Side-chain changes in a minibinder against a Thiohalocapsa ATP-binding protein

The target is an ATP-binding protein from Thiohalocapsa, or possibly one domain of it. Its site is a mostly helical surface on which a hydrophobic patch lies among charged and polar residues.

Target sequence: MQRAEIDFTSDPDNTAWHGLIEQRLIPLARGAGFDELVLFGLQLALVEAVNNIIEHAYDMARGQPIAISGECAADALRYRLRDRGQPMPLPLPPGAPAAPDASGGRGWQIIRAGFPDVSYTRRDDINLLTLSRPVPEKP

Starting 65-residue minibinder: EEDEKIEKLKELFEIAVERGDPSLLKLAFRYMIKNGLSYFVYEFLDENSPIAKEFIKVLEEVEED

All complexes here are computed models, and the outcomes drawn from them are predictions rather than measurements.

Initially, binder Leu9, Leu12, Leu27, Ala28 and Tyr31, on the first and second helices, gather around target Phe40. Binder Arg19 forms salt bridges with target Glu48 and Glu55. Each round alters the incumbent, the best design so far, and its changes carry forward only if the variant ranks higher. All changes are in the binder.

Round 1, Lys5→Val/Leu12→Met/Ser23→His, ranks lower than the starting design. In the incumbent, Lys5 touches target Leu37, Leu12 rests on target Phe40 and Leu44, and Ser23 hydrogen-bonds to target Thr15. The variant cannot be placed reliably on the target, so its contacts are unknown and no single change can be blamed.

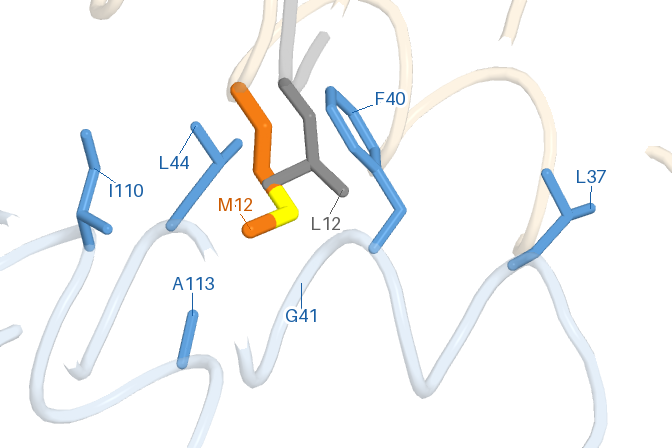
Leu12→Met near target Leu37, Phe40 and Leu44, with the old side chain in gray, the new in orange and target residues in blue. Dashes in these pictures mark polar contacts in a single prediction; the discussion ignores those that don't recur across predictions.

In round 2, Ala28→Val is expected to enhance affinity and is kept. Alanine on the second helix touches only target Phe40, whereas valine also reaches Leu44. The extra methyl groups probably fill space over the hydrophobic patch. Elsewhere, binder Asp21 gains a hydrogen bond to target Asn51, while binder Tyr31 loses its bond to target Glu36.

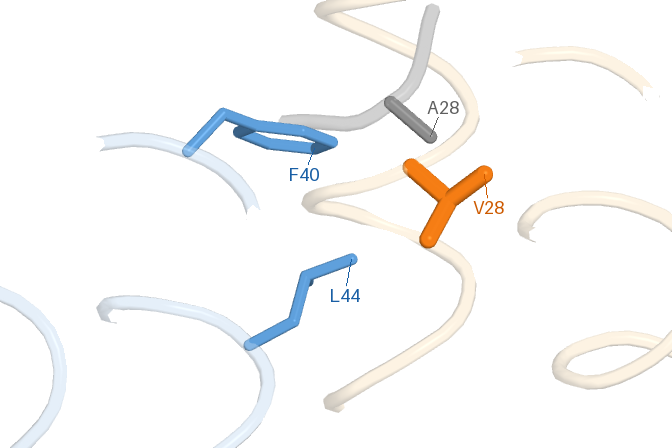
Ala28→Val beside target Phe40 and Leu44.

Round 3 brings Ile15→Leu/Leu27→Met/Tyr31→Phe, which ranks higher and becomes the incumbent. Leu15 retains contact with target Gln109 and Ile110. Met27 keeps target Leu44 and Val47 and trades His18 for Phe40 and Gln43, while Phe31 extends from target Phe40 to Glu36 and Leu37. A flexible methionine and a ring without a hydroxyl may fit this largely nonpolar surface better, though their effects are not separated.

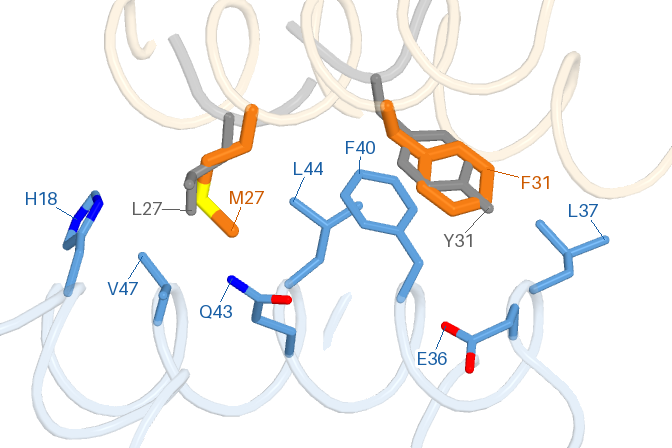
Leu27→Met/Tyr31→Phe with target Glu36, Leu37, Phe40, Gln43, Leu44 and Val47.

Leu15→Ser/Arg19→Thr/Leu24→Asn, in round 4, is predicted to be severely damaging. No dependable model of the complex emerges. Small polar side chains replace the leucines that cover target Ile110 and Val47 and the arginine that pairs with target Glu48 and Glu55, so packing and charge attraction probably suffer together.

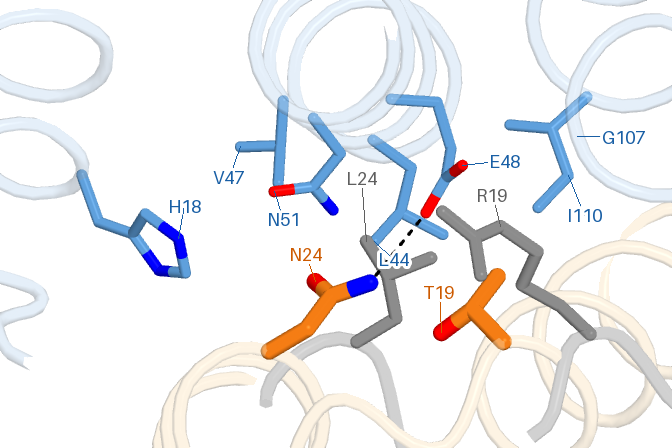
Arg19→Thr/Leu24→Asn near target Val47, Glu48, Asn51 and Ile110.

Round 5, Glu18→Trp/Arg19→Glu/Ser23→Asp, is expected to reduce affinity. Trp18 lies against target Arg106 without the former salt bridge, and Asp23 contacts target Thr15. Glu19 gains a hydrogen bond to the backbone of target Gly107, but gives up the arginine's salt bridges and sets a negative charge beside target Glu48. That repulsion is a plausible contributor.

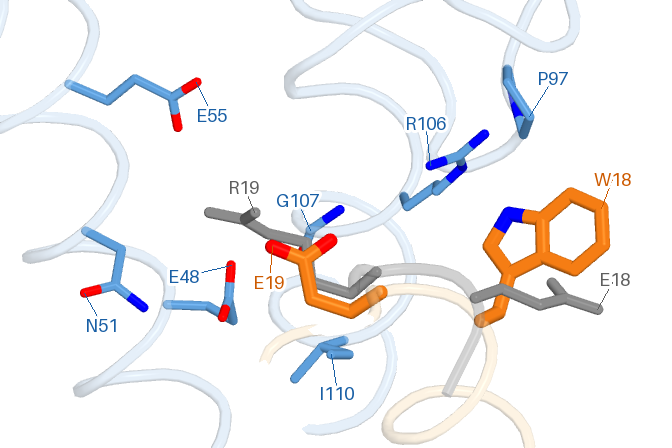
Glu18→Trp/Arg19→Glu with target Glu48, Glu55, Arg106 and Gly107.

In round 6, Lys8→Tyr/Ser23→Glu/Glu60→Arg is predicted to be advantageous and is adopted. Lys8 on the first helix only grazes target Leu37, whereas tyrosine covers target Leu37, Gly41 and Ala113 and hydrogen-bonds to the Ala113 backbone. Glu23 settles against target Thr15, and position 60 has no lasting contact. The ring's wider reach may explain the gain, but it is not tested alone.

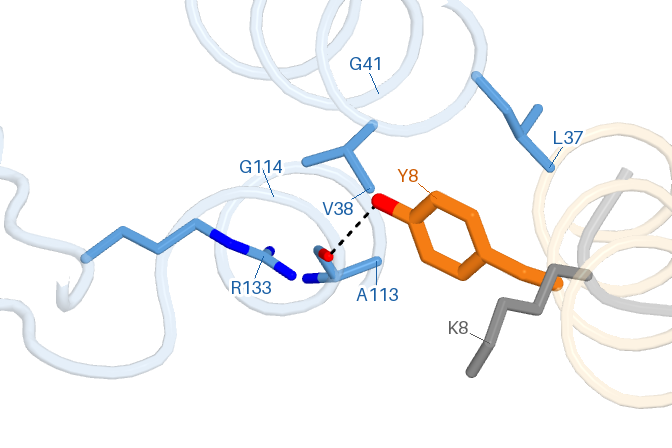
Lys8→Tyr among target Leu37, Gly41 and Ala113.

Round 7, Glu2→Thr/Glu18→Asn/Ile56→Arg, ranks higher and replaces the incumbent. Where Glu18 leans on target Arg106, Asn18 makes a backbone hydrogen bond to it. Binder Leu12 adds target Gly41, although binder Asp21 now sits near the like charge of target Glu55. Positions 2 and 56 stay off the interface, and the source of the gain is uncertain.

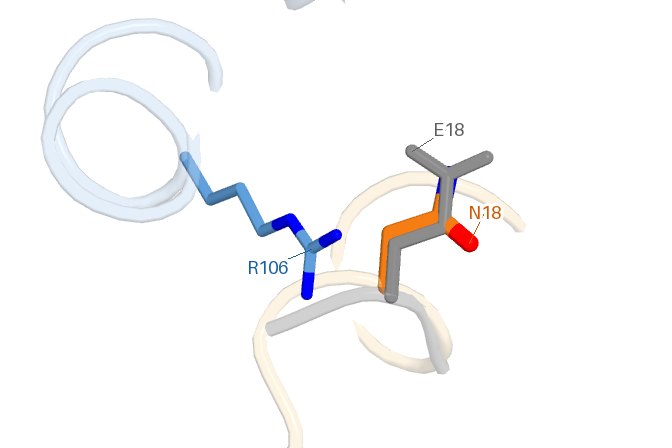
Glu18→Asn next to target Arg106.

Tyr8→Asp/Glu23→Ser/Phe31→Met, in round 8, is predicted to be tolerated, ranking about level, and the incumbent stays. Asp8 loses the tyrosine's contacts, Ser23 only brushes target Thr15 and His18, and Met31 keeps target Leu37 and Phe40 but not Glu36. A new salt bridge from binder Lys5 to target Asp35 may offset these losses.

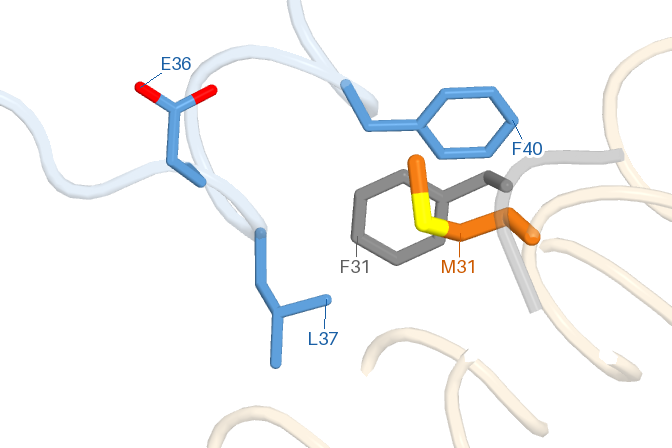
Phe31→Met beside target Glu36, Leu37 and Phe40.

Round 9 introduces Leu12→Thr/Leu15→Gln/Met27→Ile and ranks far lower. Of the earlier contacts at these positions, Thr12 keeps only target Phe40, Gln15 only target Ile110, and Ile27 only target Leu44. Binder Tyr8 also loses its hydrogen bond. Shorter, β-branched residues at 12 and 27 and a polar one at 15 probably leave the hydrophobic surface poorly covered.

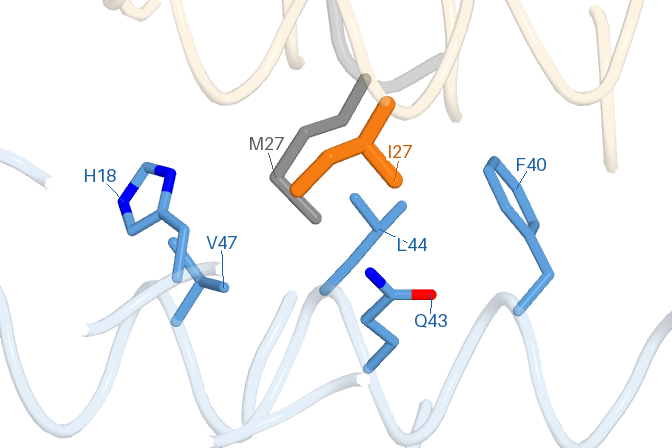
Met27→Ile with target Phe40, Gln43, Leu44 and Val47.

In round 10, Ala16→Thr leaves the ranking essentially unchanged and is not kept. The alanine on the first helix makes no persistent contact, and threonine merely skims target Leu44 and Ile110, apparently too lightly to matter.

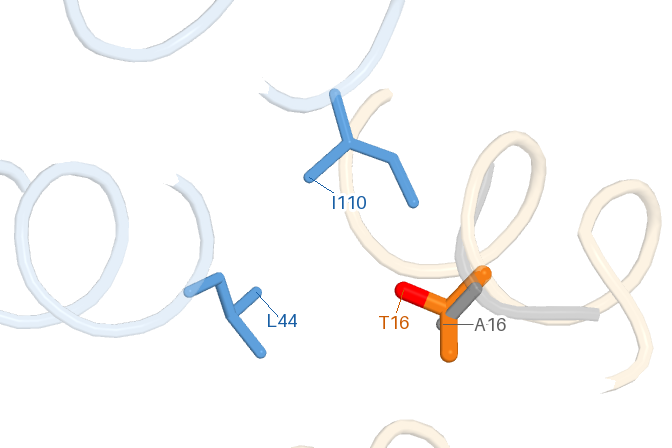
Ala16→Thr near target Leu44 and Ile110.

Phe29→Ile, in round 11, is expected to reduce affinity. Neither residue at this second-helix position holds a contact with the target, although the backbone hydrogen bond from binder Asn18 to target Arg106 disappears. Direct contacts do not explain the result; the phenylalanine may support the binder's own fold.

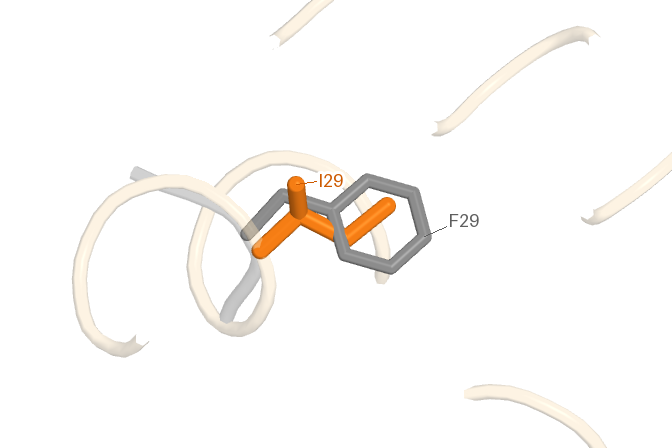
Phe29→Ile, with no target residue close enough to be drawn.

Round 12, Asp21→Asn/Leu24→Tyr/Phe31→Met, is predicted to be strongly damaging. Leu24 touches only target Val47, while tyrosine adds target Leu44, Glu48 and Ile110 and hydrogen-bonds to Glu48 and Asn51. However, binder Leu12 and Val28 lose target Leu44, and binder Met27 loses target Val47. Asn21 lacks the aspartate's hydrogen bond, and Met31 retains only target Phe40. The bulky tyrosine may win its contacts by displacing its neighbors.

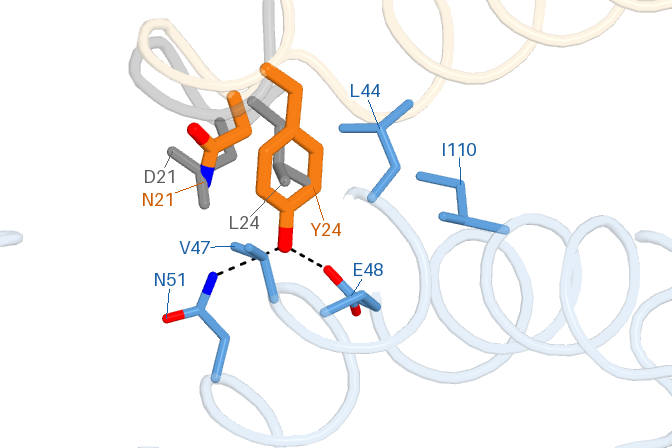
Asp21→Asn/Leu24→Tyr among target Leu44, Val47, Glu48, Asn51 and Ile110.

In round 13, Asp3→Lys/Lys5→Gln/Asp65→Glu ranks higher and is carried forward. Gln5 rests on target Leu37 as the lysine does, and positions 3 and 65 have no stable contact before or after. The contacts offer no explanation for the improvement.

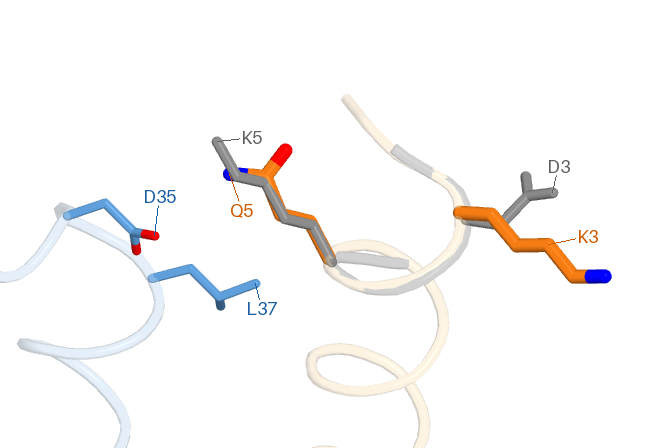
Asp3→Lys/Lys5→Gln with target Asp35 and Leu37.

Round 14, Tyr8→Phe/Glu11→Lys/Ala16→Thr, ranks about even with the incumbent, which remains. Phe8 still covers target Leu37 and Gly41 but loses Ala113, having no hydroxyl to bond with its backbone. Position 11 only grazes target Ala113 with either charge, and Thr16 again makes marginal contact. The tyrosine's hydrogen bond seems dispensable in this setting.

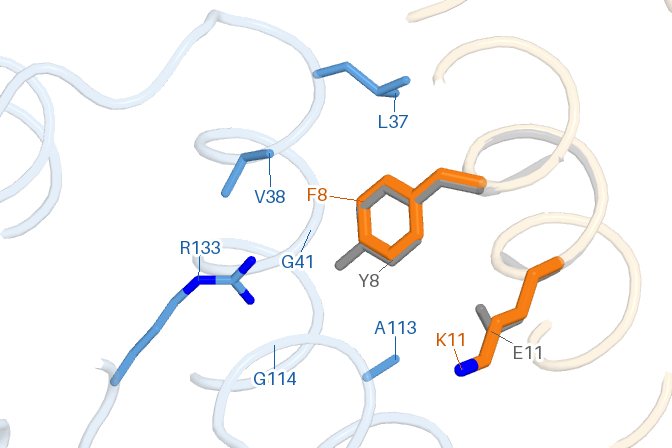
Tyr8→Phe/Glu11→Lys near target Leu37, Gly41 and Ala113.

Asp21→Pro, in round 15, is predicted to be damaging. The aspartate, in the loop between the first and second helices, hydrogen-bonds to target Asn51 despite lying near the acidic Glu48 and Glu55. Proline has no lasting contact. Losing that bond, or constraining the loop, appears to cost more than removing the like charge saves.

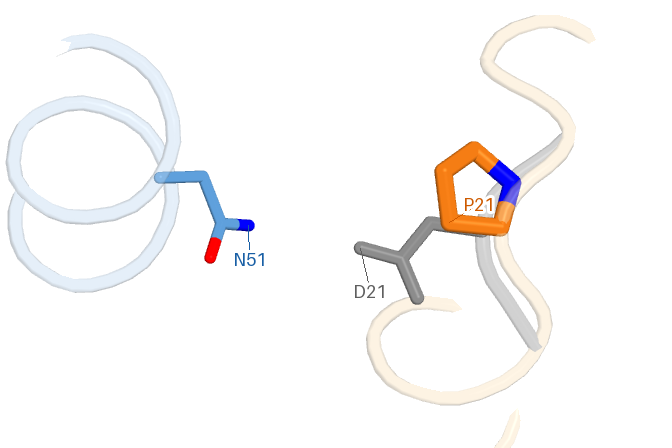
Asp21→Pro beside target Asn51.

Round 16 makes Leu15→Met/Arg19→Leu/Glu23→Gln and ranks lower. Leu19 still touches target Arg106 and Ile110 but cannot form salt bridges. Met15 adds target Ala113 while binder Tyr8 loses it, along with target Gly41, and Gln23 stays on target Thr15. As in rounds 4 and 5, loss of the positive charge at 19 may contribute.

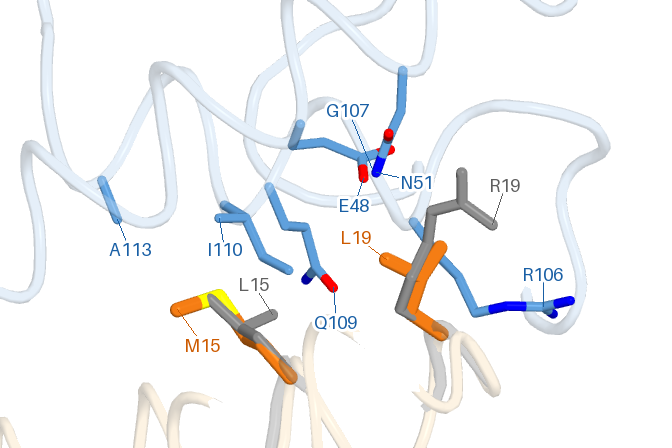
Leu15→Met/Arg19→Leu with target Glu48, Arg106, Ile110 and Ala113.

In round 17, Tyr8→Gln/Leu24→Tyr/Met27→Val is expected to reduce affinity sharply. The binder's placement is too uncertain to assign new contacts. Valine is probably too short to match the methionine's span from target Phe40 to Val47, and Tyr24 may crowd the area around target Val47. The ring over target Leu37 is also removed.

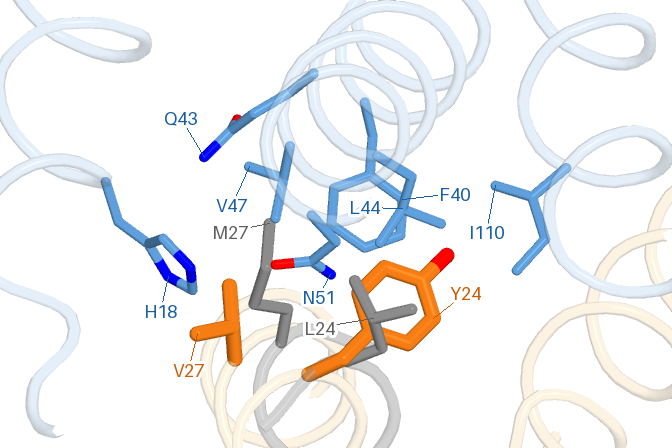
Leu24→Tyr/Met27→Val laid onto the incumbent's pose, near target Phe40, Leu44 and Val47.

Round 18, Tyr8→Phe/Phe29→Ile/Lys34→Arg, ranks far lower. Phe8 keeps only target Leu37, binder Phe31 loses target Glu36, and Arg34 brushes target Glu22 where lysine has no persistent contact. Ile29 is a suspect because it ranks lower alone, whereas Phe8 is tolerated in round 14, but the contacts do not fully account for so large a drop.

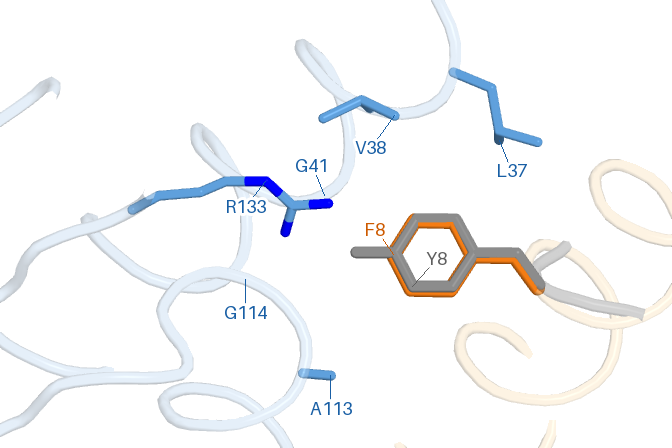
Tyr8→Phe among target Leu37, Gly41 and Ala113.

The best design overall is the round 13 variant, which accumulates the changes of rounds 2, 3, 6, 7 and 13. It ranks far higher than the start, and its interface is predicted with confidence.

Final sequence: ETKEQIEYLKELFELAVNRGDPELLKMVFRFMIKNGLSYFVYEFLDENSPIAKEFRKVLREVEEE

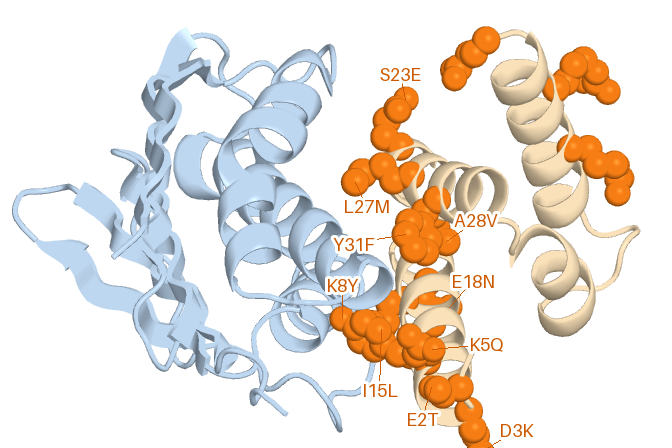
The final complex, with the target in pale blue, the binder in pale orange and side chains that differ from the start as orange spheres.

The predictions favor a binder that covers target Leu37, Phe40, Leu44, Val47 and Ile110 with well-fitted nonpolar side chains: leucine at 12, 15 and 24, methionine at 27, valine at 28 and phenylalanine at 31. Only the benefit of Val28 is shown in isolation. An aromatic ring at 8 extends this coverage, though it is not indispensable. At the polar edge, the models favor Arg19 facing target Glu48 and Glu55 and Asp21 bonding to target Asn51, and they accommodate Asn18 at target Arg106 and Glu23 at target Thr15. Away from the interface, they prefer to keep Phe29.

The predictions argue directly against proline at 21 and isoleucine at 29. Less directly, from grouped changes, they disfavor removing or reversing the charge at 19, polar residues at 12, 15 or 24, a bulky tyrosine at 24 and β-branched residues at 27.